# Substitutions in a minibinder against a bacterial secondary thiamine-phosphate synthase

The target, a bacterial secondary thiamine-phosphate synthase enzyme: MLKEFTIQTPSEGFVTITKQVAQIVEQCHGEKRLCHVFVPHTTAGVTINENADPDVVKDMLLALNHMVPDLAYQHGEGNSPAHVKASLVGSSVSVPIVNGTLYLGTWQGIYFCEFDGPRQRKFCVNIL

The starting design, an 83-residue minibinder: GALDLEDEEIRRRFEAMQRRYAGADDDNIEYNNVAIIRRAIQQGLSREEMEEMLRAFLRLVEKYGLSEEFRDFLEFLLRKLRQ

The two are predicted to dock like this:
């Protein structure tokens, strides 16, 4: 089963998508073992991290922005830092499905990571 | 686990919290924290783990000035852990 979503994103930030992903898992009938989330963009990604204290995301963005310095990049669009940050977080996550639900650790949420917004973006949920 | 979602008082409190956040943005701190607590109960976290979590959320209430309804919910769950 494959489902595509469209979301609105901030200029830079992590958008919680756990609920949307969990809903697709619940709708999927039959045997299911793995949930795959894929972001088909070069300046956005997806990651799994704590979704309780929003300062965790704030600190992650602060650190990512420090790790990706302002250099003399060659790309004419001027968004090379976004490309690098998207590569650092990655374009997909895989979550086991156990007893018909996402097997997330207690603190974990699924984030769509925007580095070059605001934009209308897509992500795909694939149930295997 | 240390708490039971089939406990009628606990179930009613979760339902009340869910109604409070109906239509809330997915980035709402309280909504996300309630979801985490439900998952923790479903996963059967120990009394010690659950208490640590609930106290951490009480610190978030203080840090962000979250609602009295959410604070009351957390304190209710802490009292239930003592039983």
């Amino acid at each position: 089963m494959l489902k595509e979503f469209t979301i609105q994103t901030p200029s830079e930030g992590f958008v919680t998508i756990t609920k949307q992903v969990a809903q697709i898992v619940e709708q999927c009938h039959g045997e299911k073992r793995l949930c795959h989330v894929f972001v088909p963009h070069t300046t956005a990604g997806v990651t799994i991290n704590e979704n309780a204290d929003p300062d965790v995301v704030k600190d992650m963005l602060l650190a990512l922005n420090h790790m990706v310095p302002d250099l003399a990049y060659q790309h004419g669009e001027g968004n090379s830092p976004a490309h690098v940050k998207a590569s650092l977080v990655g374009s997909s996550v895989s979550v086991p499905i156990v007893n018909g639900t996402l097997y997330l650790g207690t603190w974990q949420g699924i984030y769509f990571c925007e580095f070059d917004g605001p934009r209308q973006r897509k992500f795909c949920v694939n149930i295997l | 686990g240390a708490l039971d979602l089939e406990d009628e008082e606990i179930r009613r409190r979760f339902e009340a919290m869910q109604r409070r956040y109906a239509g809330a943005d997915d980035d709402n701190i309280e909504y996300n924290n309630v979801a985490i607590i439900r998952r923790a109960i479903q996963q059967g976290l120990s009394r010690e783990e659950m208490e640590e979590m609930l106290r951490a959320f009480l610190r978030l209430v203080e840090k962000y000035g979250l609602s009295e309804e959410f604070r009351d919910f957390l304190e209710f769950l802490l009292r239930k852990l003592r039983q």

The binder meets the enzyme through a loop and its second and third helices. The loop lies by target Thr16, Lys19 and Gln20. Both helices span two further stretches of the target, one from Asn51 to Asp55, which carries a pair of aspartates, and the other a loop from Leu104 to Gln108, which includes Trp107.

All structures and binding changes here are computational predictions rather than laboratory observations. Each mutant is built on, and compared with, the best design so far, which I call the working design.

## 1. Asp26→Ser and Arg39→Ser

The Asp26→Ser, Arg39→Ser mutant is predicted to lose affinity for the target. In the binder's loop, Ser26 trades contacts with target Lys19 and Gln20 for a hydrogen bond to the Thr16 backbone. On helix 2, Arg39 lies against target Leu104 and Thr106 and hydrogen-bonds to the backbone of Gly105, Thr106 and Gln108, whereas serine makes no lasting contact. I suspect the missing arginine, though this pair cannot settle it.

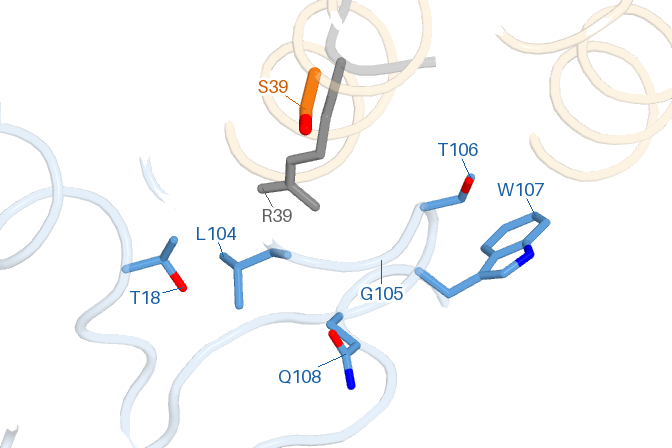
Arg39→Ser beside target Leu104 to Gln108, with the old side chain gray, the new one orange and target residues blue. Each close-up shows one of several predicted models, with close polar atoms joined by dashes; the discussion ignores those that don't recur across predictions.

## 2. Asn33→His and Tyr64→His

After Asn33→His and Tyr64→His, computed affinity holds. On helix 2, His33 turns a glancing contact with target Ala52 into packing and a backbone hydrogen bond. On helix 3, His64 still reaches target Asp53 and Pro54 but lacks tyrosine's bond to Asp55, and binder Ile36 and Gln43 lose contacts with target Thr106. Gains and losses may cancel; neither substitution is kept.

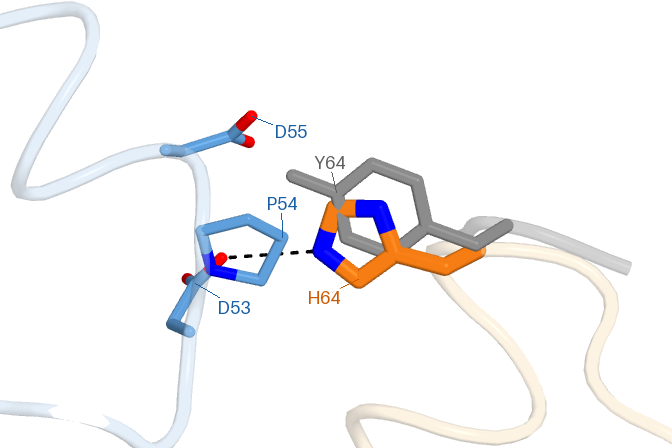
Tyr64→His with target Asp53, Pro54 and Asp55.

## 3. Leu45→His and Leu60→Tyr

The binder takes Leu45→His and Leu60→Tyr, with no net effect on predicted binding. Its loop residue His45 gains a hydrogen bond to target Thr106, and Tyr60 on helix 3 covers target Ala52 and Asp53 as leucine does. Binder Asn32 gains a bond to target Asn51, perhaps offset by the salt bridge lost between binder Lys63 and target Asp53. The working design stays.

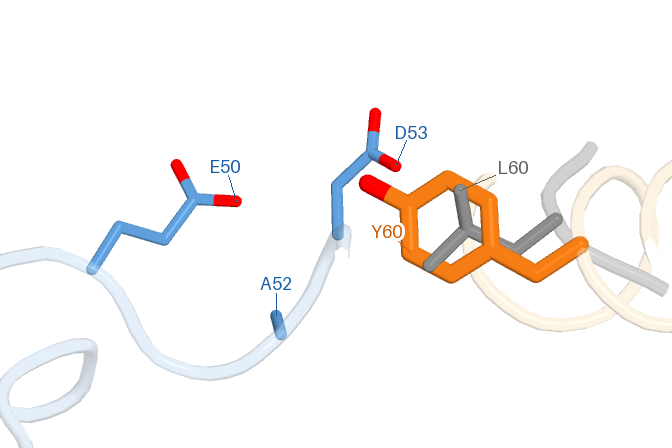
Leu60→Tyr with target Glu50, Ala52 and Asp53.

## 4. Met53→Val

Under Met53→Val, modelled affinity hardly moves. Valine on helix 3 still touches target Thr106 and Trp107, so a shorter hydrophobic side chain seems sufficient. Binder Tyr31 and Ala56 pick up target Lys19 and Trp107 respectively, while binder Gln43 loses its bond to target Thr106. Methionine is retained.

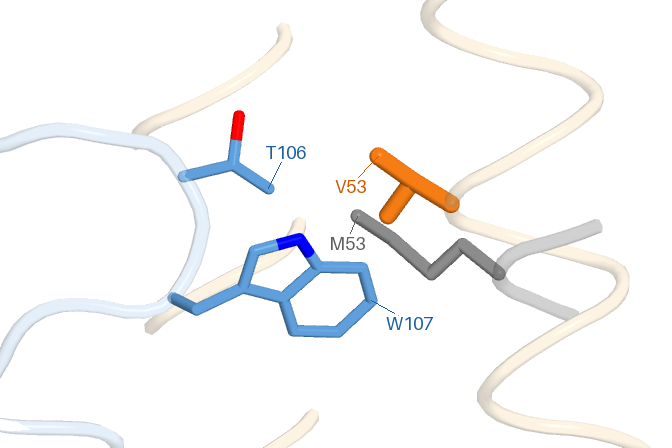
Met53→Val with target Thr106 and Trp107.

## 5. Tyr31→Glu

With Tyr31→Glu, the binder is expected to bind about as tightly. This helix 2 tyrosine only grazes target Lys19, and glutamate forms a salt bridge with it. The attraction may simply repay the cost of taking both charges out of water. Tyrosine stays.

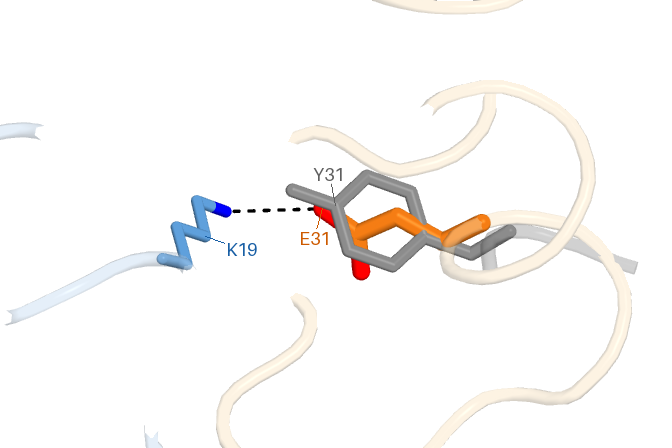
Tyr31→Glu with target Lys19.

## 6. Asp27→Leu

The Asp27→Leu mutant is predicted to lose affinity. The binder's loop aspartate hydrogen-bonds to target Thr16, which a leucine side chain cannot do. Leucine only brushes target Phe14 and Thr16, apparently too little packing to compensate.

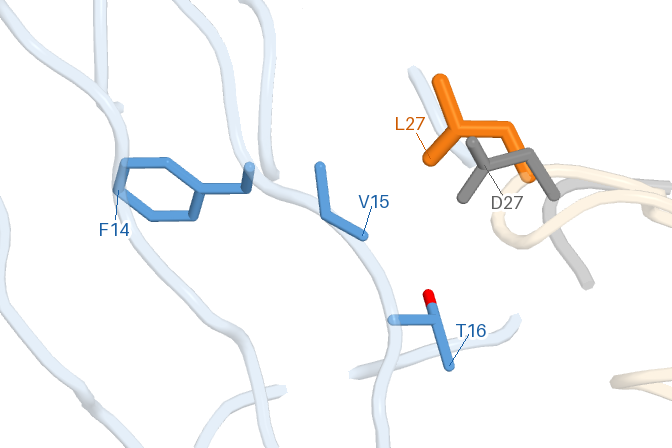
Asp27→Leu with target Phe14, Val15 and Thr16.

## 7. Arg39→His and Ala56→Leu

As a result of Arg39→His and Ala56→Leu, computed affinity decreases. His39 bonds to the backbone of target Leu104 but gives up arginine's network along that loop, and binder Ile36 leaves target Thr106. Leu56 on helix 3 settles against target Trp107, but any benefit is probably outweighed by the losses on helix 2.

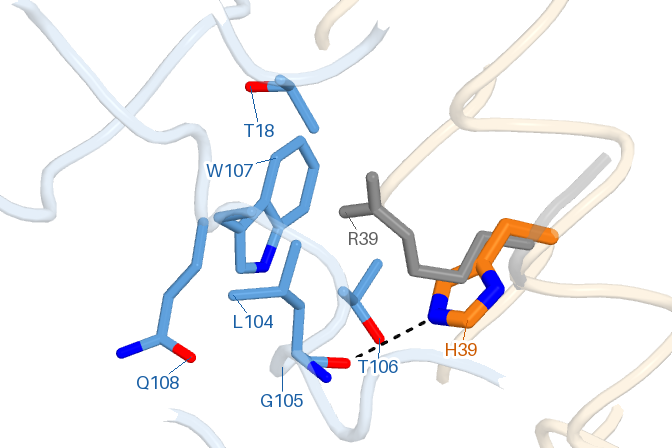
Arg39→His with target Thr18 and Leu104 to Gln108.

## 8. Asp26→Pro and Ala56→Arg

The binder takes Asp26→Pro and Ala56→Arg, and predicted binding is enhanced. Pro26 rests against target Gln20, giving up aspartate's hydrogen bond there and its Lys19 contact; the ring may also stiffen the binder's loop. Where alanine scarcely reaches target Trp107, Arg56 lies against it and forms a salt bridge with target Glu50. Either substitution could be responsible, and both enter the working design.

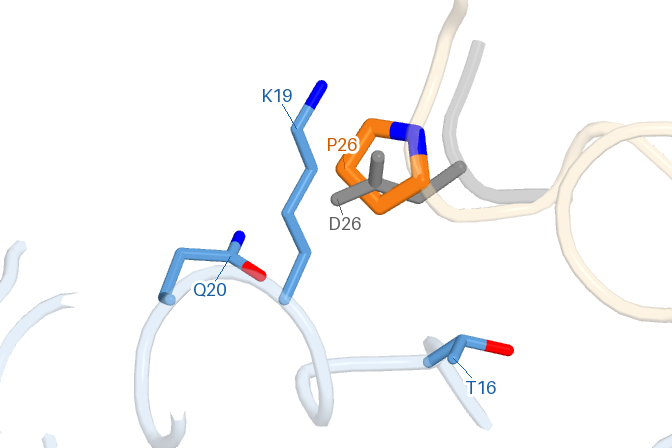
Asp26→Pro with target Thr16, Lys19 and Gln20.

## 9. Ile29→Lys

Under Ile29→Lys, modelled affinity moves sharply downward. Isoleucine on helix 2 sits against the nonpolar ring of target Pro54. Lysine nearly loses that contact, and binder Arg39 stops packing against target Thr106. A flexible, charged side chain appears ill suited to this small hydrophobic patch.

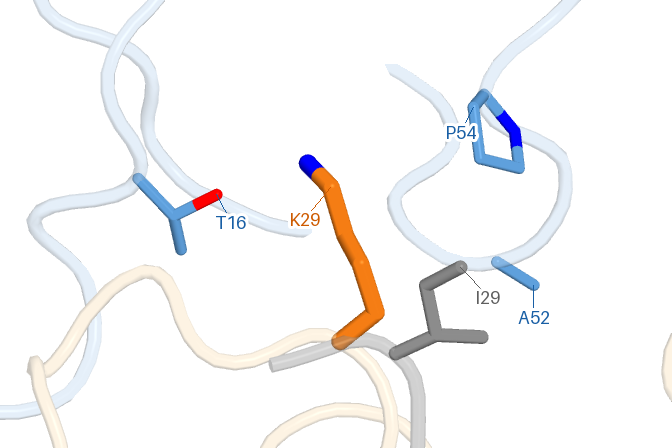
Ile29→Lys with target Thr16, Ala52 and Pro54.

## 10. Asp27→Lys

With Asp27→Lys, the binder is expected to bind far less tightly. In the working design, Asp27 bonds to both the backbone and side chain of target Thr16, whereas lysine merely skims target Pro10 and Phe14. Binder Arg39 and Gln43 also lose contacts with target Thr106, and binder Phe57 leaves target Ala52. That wider disturbance may explain the size of the drop.

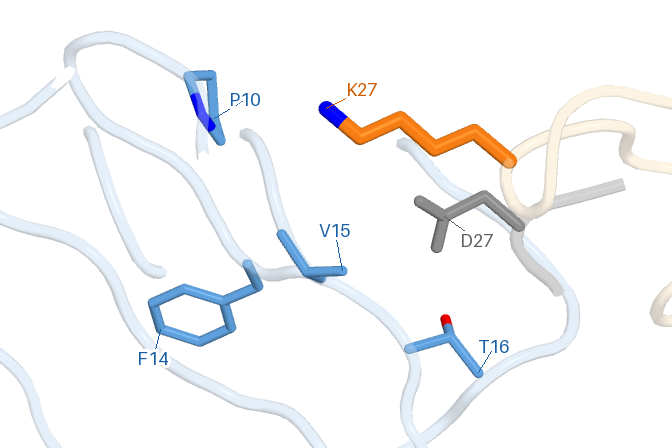
Asp27→Lys with target Pro10, Phe14, Val15 and Thr16.

## 11. Ala24→Trp

The Ala24→Trp mutant is predicted to lose affinity. This loop alanine is at the edge of contact with target Lys19, and tryptophan finds no stable partner, while binder Tyr64 gains packing against target Asp53. The contacts do not explain the loss.

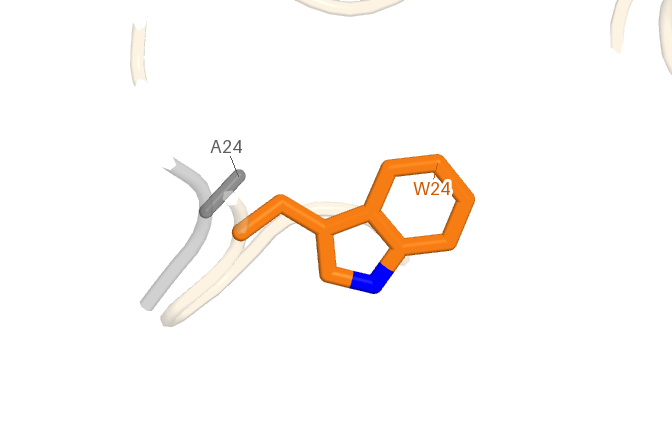
Ala24→Trp, with no target residue near enough to be drawn.

## 12. Arg39→Lys

As a result of Arg39→Lys, computed affinity decreases. Lysine keeps the charge and the bonds to the backbone of target Gly105 and Gln108, but loses the Thr106 backbone bond and the Leu104 contact. With the position now isolated, I infer that charge is not enough: arginine's broad guanidinium group can engage more of this loop.

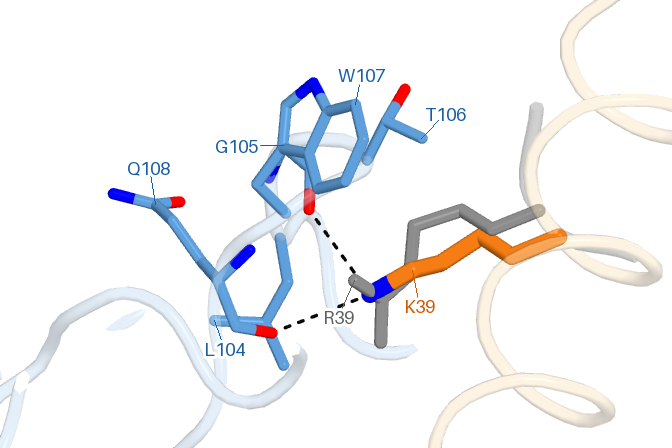
Arg39→Lys with target Leu104 to Gln108.

## 13. Arg56→Phe

The binder takes Arg56→Phe, with no net effect on predicted binding. Phenylalanine keeps the contact with target Trp107 and forfeits the salt bridge to Glu50. Either the bridge adds little or aromatic packing makes up for it. Arginine stays.

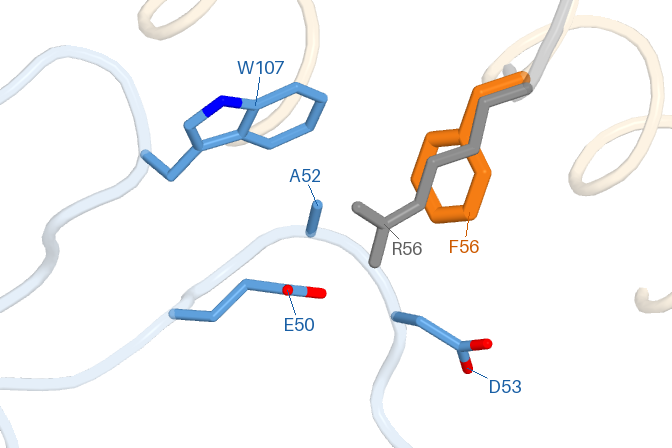
Arg56→Phe with target Glu50, Ala52, Asp53 and Trp107.

## 14. Tyr31→Trp and Lys63→His

Under Tyr31→Trp and Lys63→His, modelled affinity moves downward. Trp31 leans on target Lys19, as tyrosine now does. His63 on helix 3, shorter and mostly neutral, loses the salt bridges to target Asp53 and Asp55. Binder Asn32 and Tyr64 gain hydrogen bonds, but Ile36, Arg39 and Gln43 lose contacts with target Thr106. The missing charge is a plausible cause, though it is not tested alone.

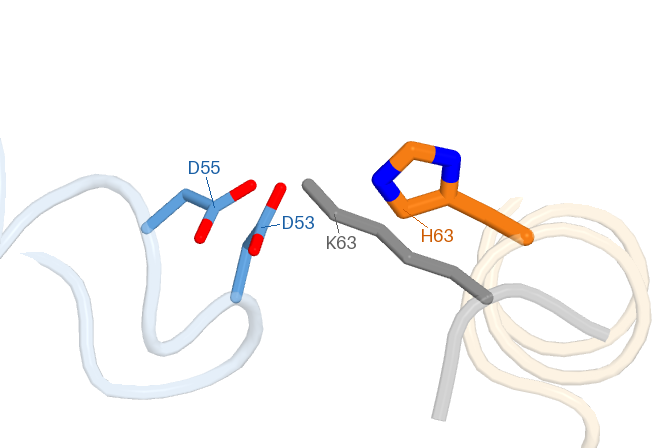
Lys63→His with target Asp53 and Asp55.

## 15. Asp27→Asn

With Asp27→Asn, the binder is expected to bind more tightly. Asparagine keeps the hydrogen bonds to target Thr16 and adds one to the Phe14 backbone, while binder Tyr64 gains packing against target Asp53. An amide can donate as well as accept hydrogen bonds, which likely suits this strand better than a carboxylate. Asn27 joins the working design.

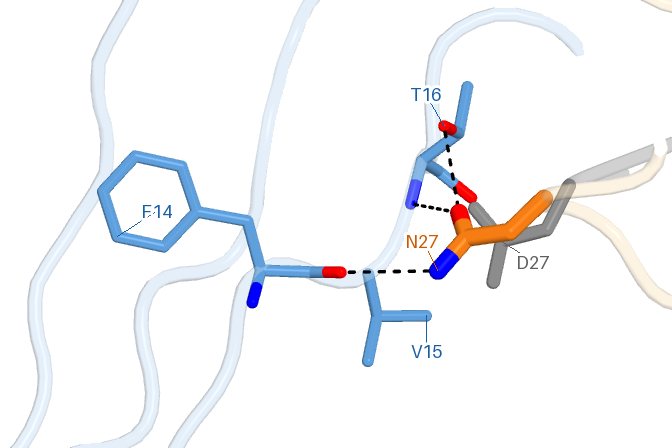
Asp27→Asn with target Phe14, Val15 and Thr16.

## 16. Phe57→Leu

The Phe57→Leu mutant is predicted to gain affinity. Both side chains meet target Trp107 from helix 3, so the differences lie elsewhere. Binder Pro26 now touches target Val15, and binder Asn33 nestles against target Ala52 and bonds to its backbone. In exchange, binder Asn32 loses its bond to target Asn51, and binder Ile36 and Arg39 their packing against target Thr106. The smaller leucine may let the binder seat differently, and it is carried forward.

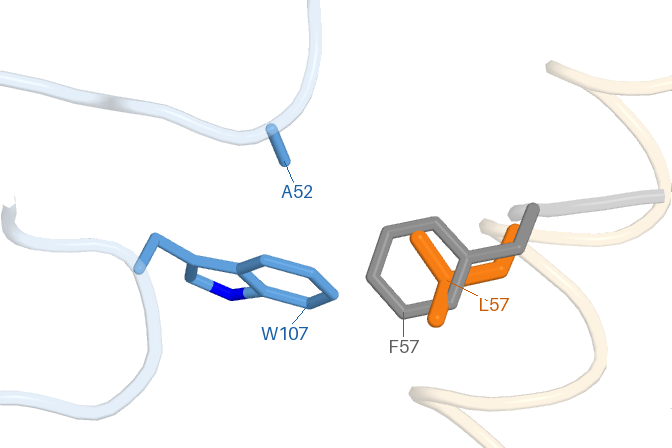
Phe57→Leu with target Ala52 and Trp107.

## 17. Tyr64→His

After Tyr64→His alone, computed affinity holds. Histidine keeps the hydrogen bond to target Asp53 and the contact with Pro54, but loses the bonds to Asp55, which therefore seem dispensable. Tyrosine is retained.

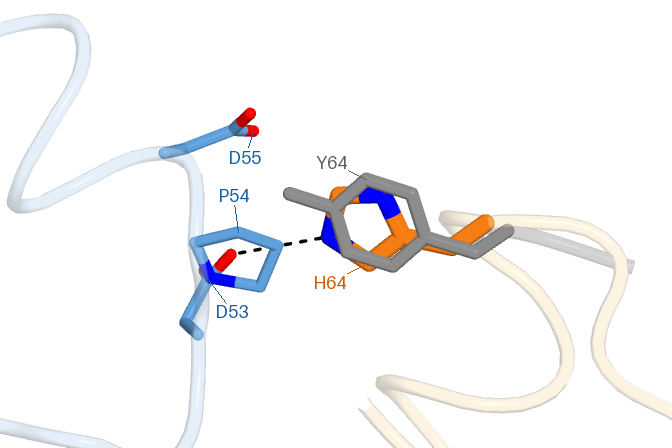
Tyr64→His with target Asp53, Pro54 and Asp55.

## 18. Tyr31→Thr

The binder takes Tyr31→Thr, and predicted binding is essentially unchanged. Threonine gives up tyrosine's packing and hydrogen bond with target Lys19, while binder Asn32 gains a bond to target Thr16. Together with the glutamate mutant, this suggests a tolerant position. The working design stays.

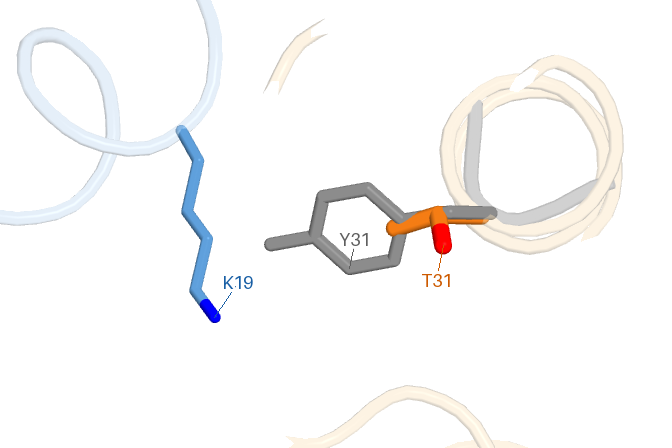
Tyr31→Thr with target Lys19.

## What this target wants from a binder

The best design carries Asp26→Pro, Asp27→Asn, Ala56→Arg and Phe57→Leu, and is predicted to bind far better than the start.

Its sequence: GALDLEDEEIRRRFEAMQRRYAGADPNNIEYNNVAIIRRAIQQGLSREEMEEMLRRLLRLVEKYGLSEEFRDFLEFLLRKLRQ

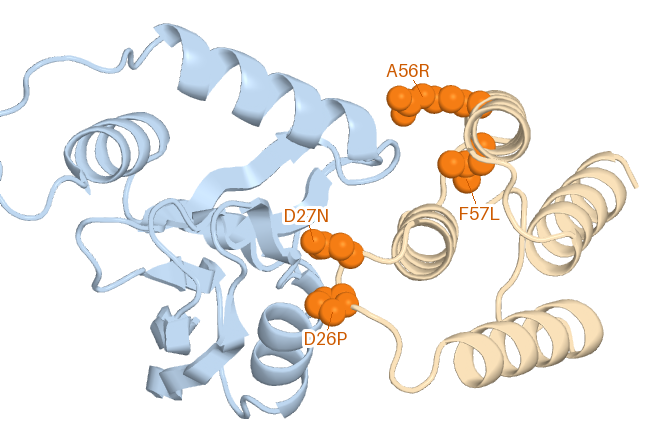
The final complex, with the target pale blue, the binder pale orange and side chains that differ from the start as orange spheres.

The predictions favor polar side chains matched to the target's backbone: asparagine at binder position 27 for the Phe14 to Thr16 strand, and arginine at 39 for the Leu104 to Gln108 loop. They also favor hydrophobic isoleucine at 29 against target Pro54, and leucine over phenylalanine at 57 beside target Trp107. Proline at 26 and arginine at 56 are favored as a pair, although phenylalanine serves about as well at 56. Lysine at 63 probably suits target Asp53 and Asp55, on the evidence of a double mutant.

Binder positions 31, 53 and 64 tolerate the single substitutions tried. The predictions argue most strongly against lysine at 27 or 29, and also against leucine at 27, tryptophan at 24, and replacing Arg39, even with lysine.